# Reading a minibinder's interface with a bacterial ASCH domain-containing protein

An arginine sits on a strand of our target, a bacterial ASCH domain-containing protein, where an 84-residue minibinder meets it with both backbone and side chains. Every structure and binding effect we discuss is predicted by computation, not measured.

The target: MRVMRIRRPSYDAIMAGQKTLEVRVGYDHIKRYQGGEVIQLETSGASATLRIKAIRTYANFEEMLAVEEWQKIAPDAGDASTALRLIREIYPPEKEALGVYVFEVEPVTD

The starting binder: MFKEIKKDFLKILKFAQKNPDATNPDMKKFMSKVVKKKYGLTDKNIDKLLEIFVNGLAEADYHPPPKKLDKAIKKFAKYVIKNQ

Folding the sequences together gives this model.
Amino acid sequence: MRVMRIRRPSYDAIMAGQKTLEVRVGYDHIKRYQGGEVIQLETSGASATLRIKAIRTYANFEEMLAVEEWQKIAPDAGDASTALRLIREIYPPEKEALGVYVFEVEPVTD
Amino acid sequence: MFKEIKKDFLKILKFAQKNPDATNPDMKKFMSKVVKKKYGLTDKNIDKLLEIFVNGLAEADYHPPPKKLDKAIKKFAKYVIKNQ
């Protein structure tokens, strides 16, 4: 089973149903995921099972935010502008250039 | 001492990069192998170090920008020094 590792606040937001979209860039291991795949979501001291409902790709973060709801990516950001700034603090331009991957996810309740 | 802890941190980071499907137990086991005996740490110390590591780096798939990397290394090293 593939593992996706995440910060605790984002883990909690996914498990609470506030966050349904996880954004990554096109590292080789990110490209292996498939729609419908069941994965393990891990943070320090906690683990849960998610289903990947869909994977969508974009050339850059601005194109992504023109389509996706920023509230489902970063529920605490307050606005789309702030969500974009926070994402760019994680992923500088050379990483954004690898391609933007959006994972639509849901906890598996069983 | 800082330089040696930084080398150990980077070894753990490389393990995380090479093993994207490593679980929390796998990460704890490797981190323990690298630093637990070397610095006289407890399992609780290793749990805290794993927390520092994950929260600092996991959001970037363990490819953080330099500022986030430096911050994580300093926090990790400070904790090791304080608890050895």

That arginine is target Arg5, and target Arg7, Arg24 and Arg32 add more positive charge to the site. Residues below belong to the binder unless assigned to the target. Each step mutates the parent, the best design so far.

## Asparagine 24 to valine, methionine 27 to tryptophan, alanine 60 to valine, tyrosine 62 to alanine

True or false: this variant binds less tightly than the parent? True, it is predicted to bind less tightly. In the parent, helical Asn24 and loop residue Tyr62 both hydrogen-bond to target Arg5. Valine and alanine side chains cannot, a plausible cause, though the variant has no reliable pose.

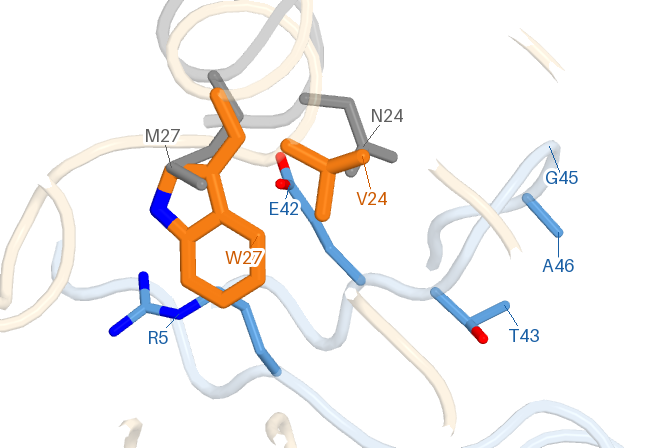
Asparagine 24 to valine and methionine 27 to tryptophan near target Arg5 and Glu42, with old side chains gray, new ones orange and target residues blue. Each close-up shows one of several predicted models, with close polar atoms joined by dashes; the discussion ignores those that don't recur across predictions.

## Asparagine 24 to aspartate, valine 54 to phenylalanine, glutamate 59 to proline, proline 66 to lysine

Do these mutations make a better binder? No, a far worse one is predicted, with uncertain placement. Proline cannot keep Glu59's salt bridge to target Arg7, and aspartate may repel target Glu42, against which Asn24 rests.

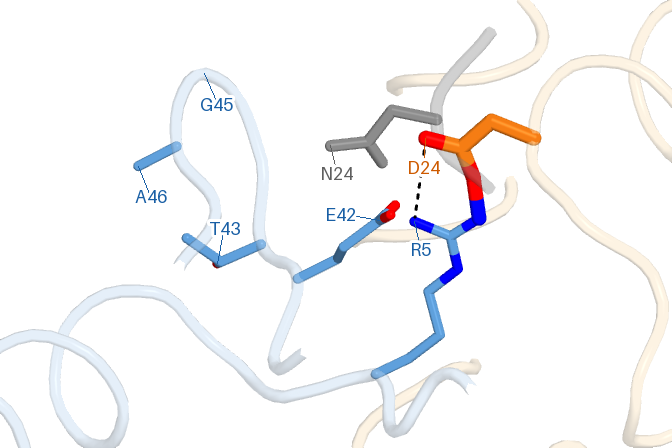
Asparagine 24 to aspartate near target Arg5 and Glu42.

## Proline 20 to threonine, alanine 22 to leucine, alanine 58 to serine, aspartate 61 to proline

Would this count as affinity maturation? No, predicted affinity erodes sharply. The parent's loops lay Pro20 against target His29 and pair Asp61 with target Arg24. Removing one proline and adding another may reshape both loops, but no dependable model shows how.

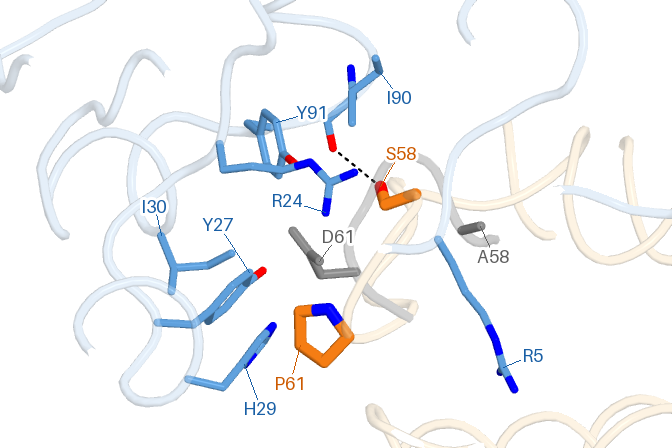
Aspartate 61 to proline and alanine 58 to serine near target Arg5 and Arg24.

## Aspartate 21 to serine, methionine 27 to glutamine, glutamate 51 to aspartate, lysine 68 to glutamate

True or false: these mutations loosen binding? True, modelled binding is far weaker. The new contacts are unresolved, but serine lacks the charge for Asp21's salt bridge to target Arg32, and glutamate may repel target Glu89, which Lys68 touches.

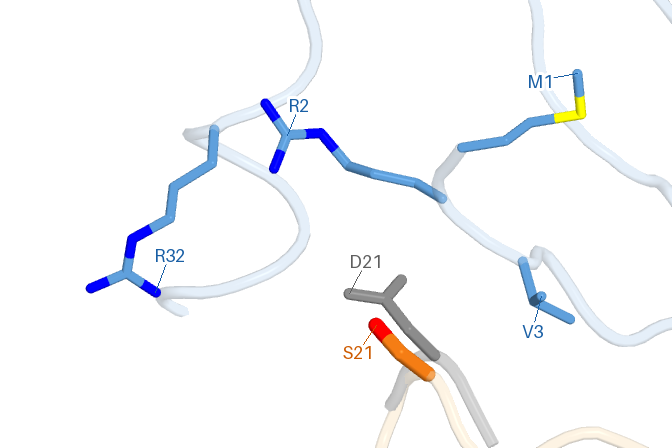
Aspartate 21 to serine near target Val3 and Arg32.

## Alanine 22 to glutamate, glutamate 51 to lysine, glutamate 59 to alanine, tyrosine 62 to leucine

Does this set improve the binder? No, it is computed to be much worse and finds no convincing position. Alanine cannot pair with target Arg7 as Glu59 does, and leucine lacks the hydroxyl Tyr62 offers target Arg5. Either loss might contribute.

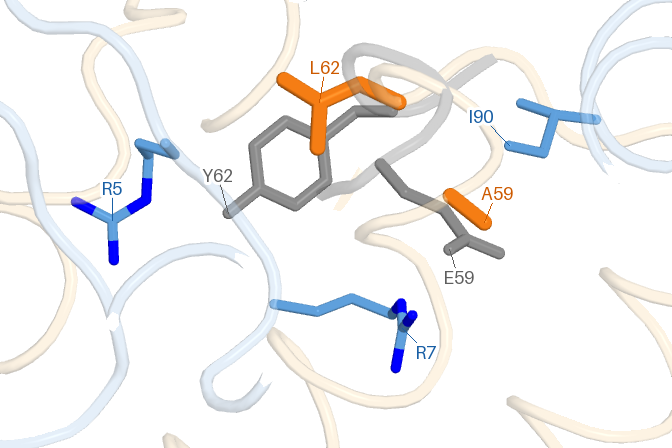
Glutamate 59 to alanine and tyrosine 62 to leucine, overlaid on the parent's pose near target Arg5 and Arg7.

## Asparagine 24 to aspartate, glutamate 59 to proline, aspartate 61 to isoleucine

Would you call this step affinity-maturing? No, expected affinity falls steeply. The loop loses the acids that pair with target Arg7 and Arg24, probably a poor match for this positive surface, although the variant's geometry is unknown.

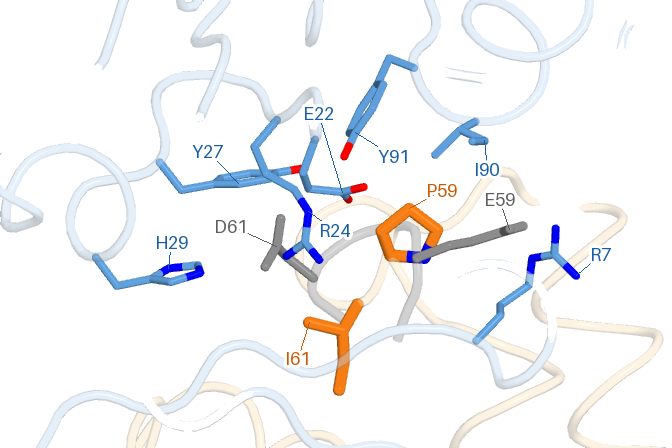
Glutamate 59 to proline and aspartate 61 to isoleucine, overlaid on the parent's pose near target Arg7 and Arg24.

## Alanine 22 to glutamate, tyrosine 62 to lysine, proline 65 to tyrosine

True or false: this variant holds on more weakly than the parent? True, far more weakly in the prediction, which leaves its position unsettled. Lysine may repel target Arg5, Tyr62's partner, while tyrosine may fit poorly where compact Pro65 meets target Ile90.

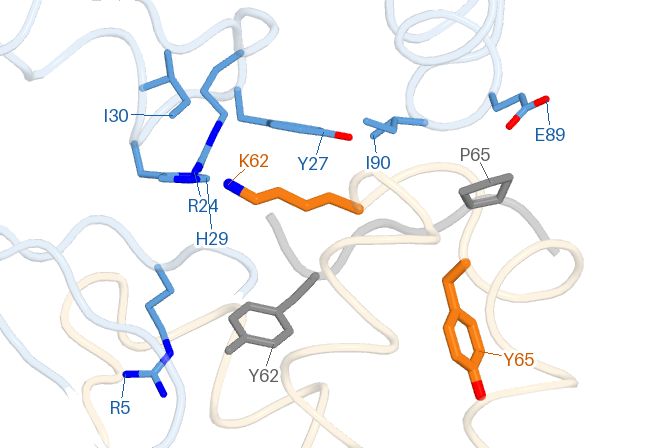
Tyrosine 62 to lysine and proline 65 to tyrosine, overlaid on the parent's pose near target Arg5 and Ile90.

## Aspartate 21 to arginine, asparagine 24 to glutamine, alanine 60 to glutamate

Do we get a better binder here? No, a much poorer one is predicted. Without a trustworthy structure, we can only infer that arginine repels target Arg32, and that glutamine is too long to reproduce Asn24's hydrogen bonds to the backbone of target Thr43 and Ala46.

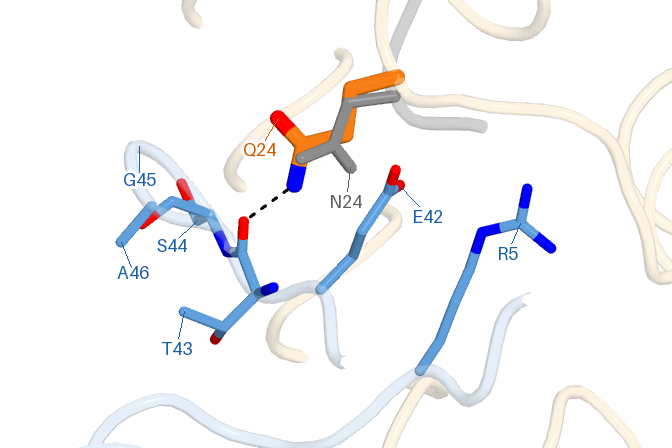
Asparagine 24 to glutamine near target Thr43 and Ala46.

## Threonine 23 to glutamate, valine 54 to phenylalanine, aspartate 61 to glutamate

Would these mutations mature affinity? No, computed affinity drops greatly, and no clear pose emerges. Position 61 keeps its charge but lengthens. Phenylalanine may crowd target Thr43, where Val54 fits, and Glu23 may bring like charge toward target Glu42.

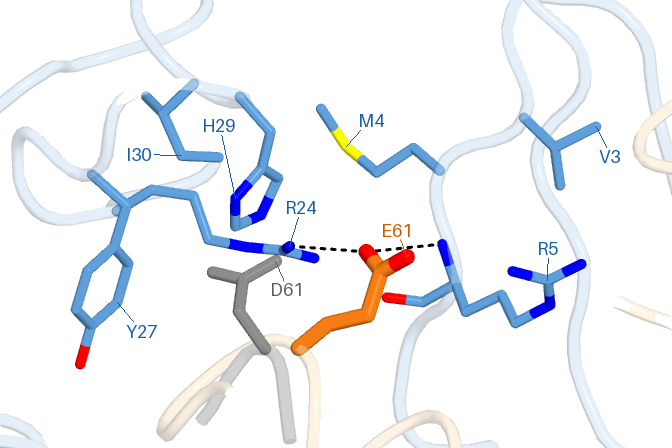
Aspartate 61 to glutamate near target Arg24 and His29.

## Methionine 27 to glutamine, leucine 50 to glutamine, glutamate 59 to glutamine

True or false: these glutamines weaken binding? True, predicted binding is much weaker, with no settled arrangement. Neutral Gln59 cannot form a salt bridge with target Arg7. Met27 and Leu50 only graze the target, but making them polar could disturb the binder's own helix packing.

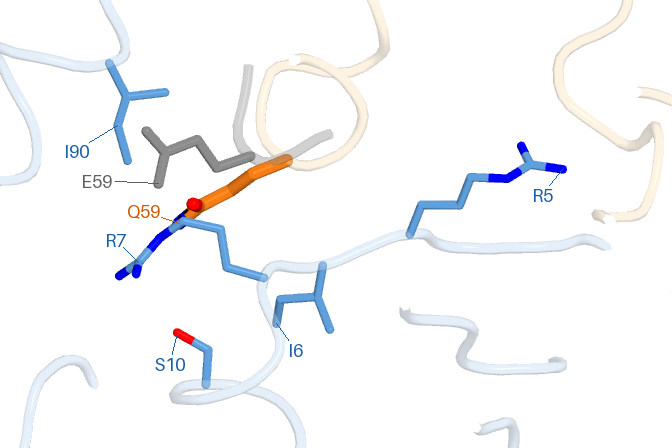
Glutamate 59 to glutamine near target Arg7 and Ile90.

## Asparagine 55 to aspartate, histidine 63 to tyrosine, lysine 68 to isoleucine

Does this trio make a better binder? Yes, a far better one by prediction, and it becomes the parent. Asp55, like the asparagine, only brushes target Arg7 and Arg8, but its charge may suit them. Tyr63 keeps histidine's contact with target Tyr27 and adds target His29. Ile68 leaves target Glu89 but stays against target Ile90, a hydrophobic match. Elsewhere, Tyr62 loses its hydrogen bond to target Arg5. No single mutation can take the credit.

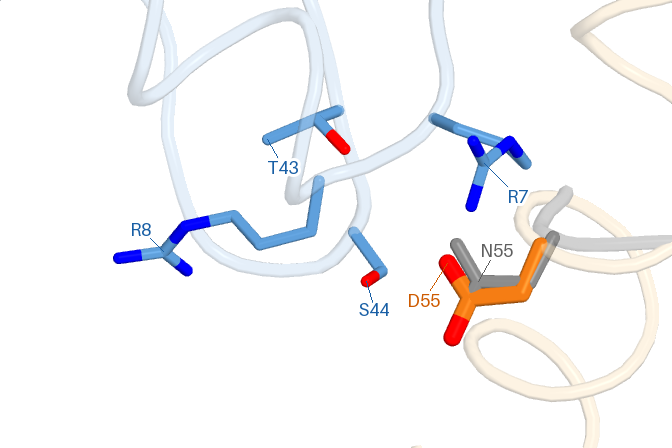
Asparagine 55 to aspartate near target Arg7, Arg8 and Ser44.

## Alanine 22 to glutamate, glutamate 59 to valine, tyrosine 62 to glutamate, tyrosine 63 to leucine

Would this qualify as affinity maturation? No, modelled affinity erodes badly. The loop gives up its salt bridge to target Arg7 and the rings lying against target Arg5, Tyr27 and His29. The new acids apparently cannot compensate, though their placement is uncertain.

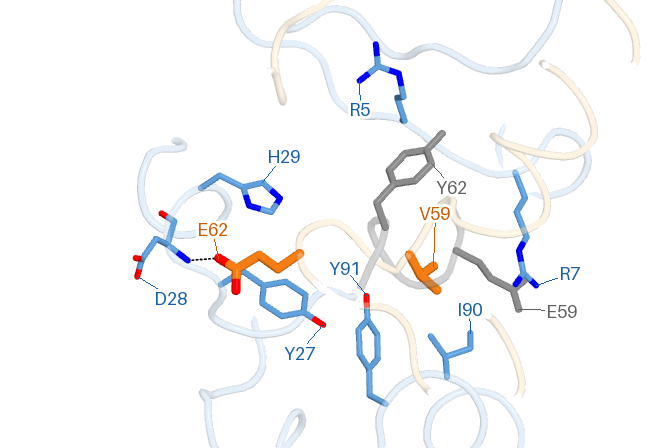
Glutamate 59 to valine and tyrosine 62 to glutamate near target Arg5 and Arg7.

## Lysine 3 to glutamate, glycine 56 to asparagine, aspartate 61 to glutamine

True or false: this variant binds less tightly than the parent? False; it is predicted to bind more tightly, and all three mutations carry forward. Gln61 abandons aspartate's salt bridge to target Arg24 and hydrogen bond to target His29, and merely skims target Arg5. Positions 3 and 56 make no lasting target contact before or after.

These direct contacts do not explain the gain. Nearby adjustments might: Ala58 now touches target Arg7, Val54 target Arg5 and Glu59 target Ile6, though other packing is lost.

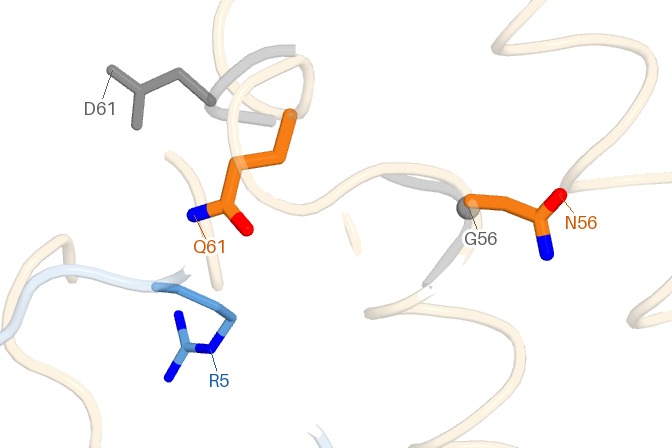
Aspartate 61 to glutamine and glycine 56 to asparagine, with target Arg5 and the old binder overlaid on the new pose.

## Asparagine 24 to aspartate, glutamate 51 to serine, glutamate 59 to lysine

Is the binder better for these mutations? No, it is predicted to be far worse and cannot be placed reliably. Lysine reverses the charge that pairs with target Arg7, while Asp24 would put an acid beside target Glu42; both may hurt.

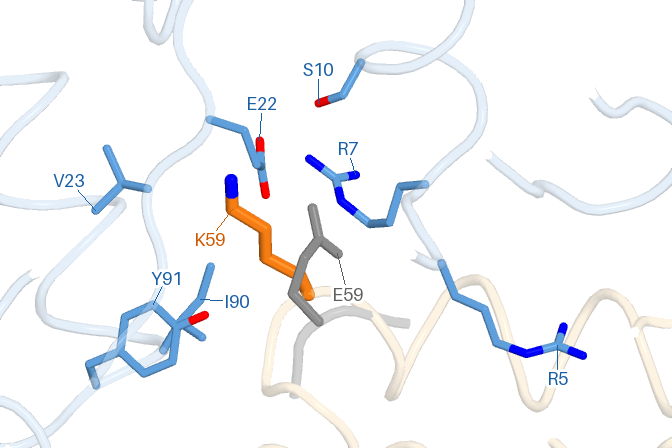
Glutamate 59 to lysine near target Arg7 and Glu22.

## Lysine 18 to glutamate, glutamate 51 to asparagine, valine 54 to isoleucine, lysine 78 to aspartate

Would this step mature affinity? Yes, computed affinity rises, giving a new parent. Asn51 still touches target Ser44, and Ile54 keeps valine's partners, target Arg5, Thr43 and Ser44. Positions 18 and 78 form no steady target contacts. Unchanged partners leave the cause open: isoleucine may fill its space better, or a more negative binder may suit this arginine-rich site.

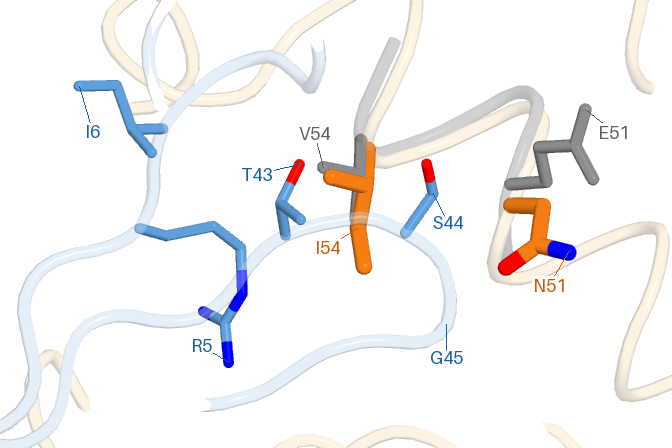
Valine 54 to isoleucine and glutamate 51 to asparagine near target Thr43 and Ser44.

## Asparagine 24 to tyrosine, glutamate 59 to leucine, proline 65 to lysine

True or false: this combination weakens the grip? True, the modelled grip is far weaker. Tyr24 loses asparagine's hydrogen bond to target Thr43, and Leu59 loses the salt bridge to target Arg7. The binder shifts, separating Ile54 from target Arg5 and Thr43. New hydrogen bonds, including one from Lys65 to the backbone of target Glu89, apparently cannot repay that.

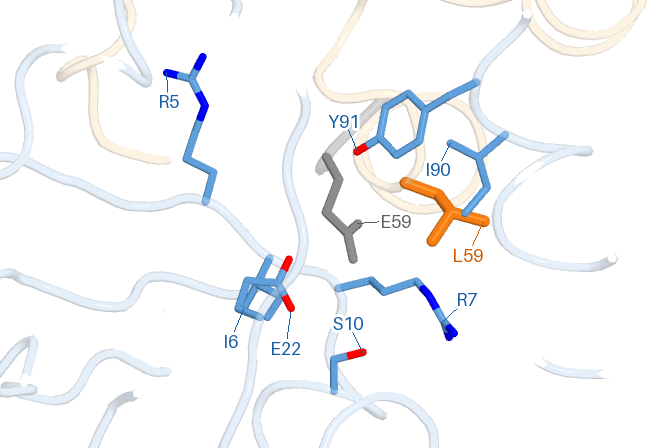
Glutamate 59 to leucine near target Arg7 and Ile90.

## Alanine 58 to glutamine, glutamate 59 to proline, tyrosine 62 to arginine

Does this rebuilt loop make a better binder? No, a far worse one is expected. Arg62 keeps tyrosine's contacts with target Tyr27 and His29. Target Arg7, however, loses packing from position 58 and both the salt bridge and hydrogen bond from position 59, the likeliest explanation.

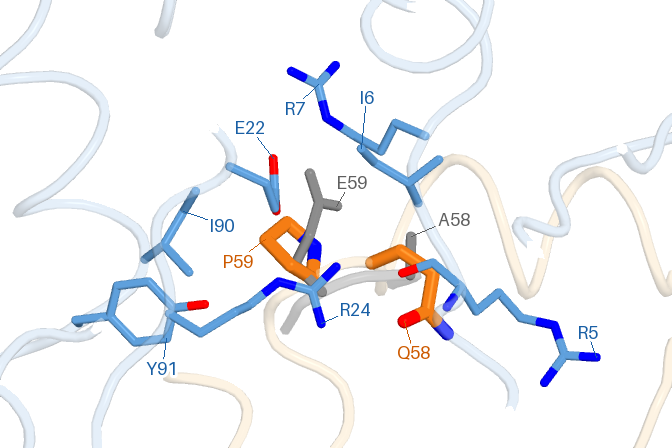
Glutamate 59 to proline and alanine 58 to glutamine near target Ile6 and Arg7.

## Asparagine 24 to glutamate, alanine 58 to aspartate, tyrosine 63 to threonine

Would these count as affinity-maturing mutations? No, predicted affinity plunges, leaving no credible pose. Glu24 may repel target Glu42, aspartate may not fit Ala58's seat along target Arg5, Ile6 and Arg7, and threonine lacks tyrosine's reach toward target Tyr27 and Lys95.

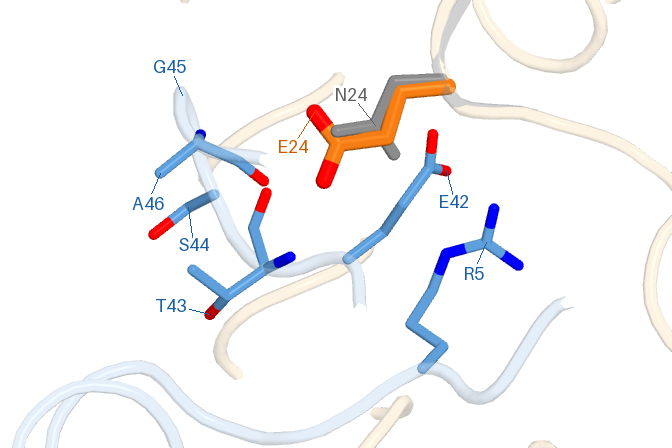
Asparagine 24 to glutamate, overlaid on the parent's pose near target Glu42 and Thr43.

## Aspartate 55 to serine, glutamate 59 to lysine, tyrosine 62 to glutamate, proline 65 to serine

True or false: this variant binds more loosely than the parent? True, far more loosely, as computed. Lys59 forms a salt bridge with target Glu22 in place of glutamate's with target Arg7. Ser55 loses the hydrogen bond to target Ser44, Ser65 leaves target Ile90, and Asp21's salt bridge to target Arg32 breaks. These losses seem to outweigh the new pairing and Glu62's hydrogen bond to target His29.

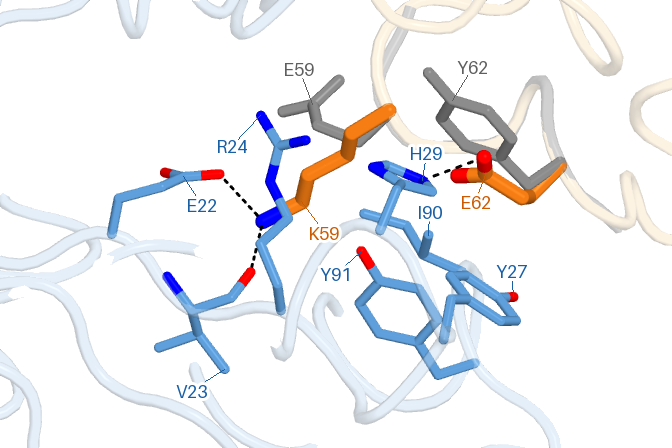
Glutamate 59 to lysine and tyrosine 62 to glutamate near target Glu22, Arg24 and His29.

## What does this target want from a binder?

The best design overall: MFEEIKKDFLKILKFAQENPDATNPDMKKFMSKVVKKKYGLTDKNIDKLLNIFIDNLAEAQYYPPPKILDKAIKKFADYVIKNQ

It carries Glu3, Glu18, Asn51, Ile54, Asp55, Asn56, Gln61, Tyr63, Ile68 and Asp78. Its interface is confidently modelled, and it is predicted to bind far better than the start.

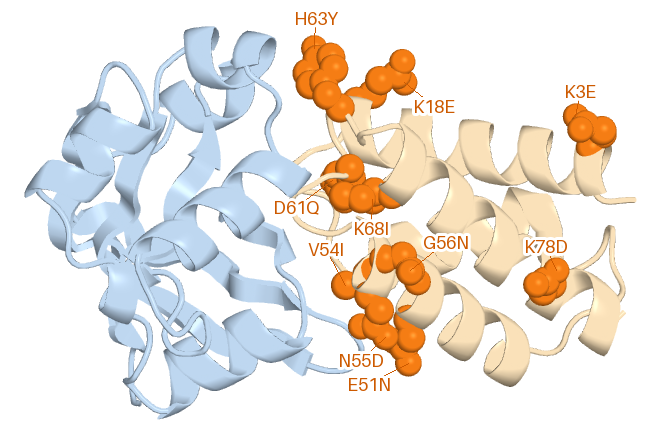
The final complex, with the target pale blue, the binder pale orange and side chains that differ from the start as orange spheres.

The predictions favor well-placed acids: Glu59 for target Arg7 and Asp21 for target Arg32. They favor small, neutral Asn24 beside target Glu42 and Thr43, and alanines at 22 and 58 against target Arg5. Every variant replacing one of these fares worse, although no mutation is tested alone. The salt bridge from position 61, by contrast, can be spared.

Along the helix spanning positions 51 to 55, the favored design offers hydrophobic Ile54 to target Thr43 and hydrogen-bonding Asp55 to target Ser44. In the following loop, aromatic Tyr62 and Tyr63 meet target Tyr27, and Pro65 rests on target Ile90. The predictions argue against removing or reversing the charges at 21 and 59, against acids or bulk at 22, 24 and 58, and, more tentatively, against a side chain as large as phenylalanine at 54.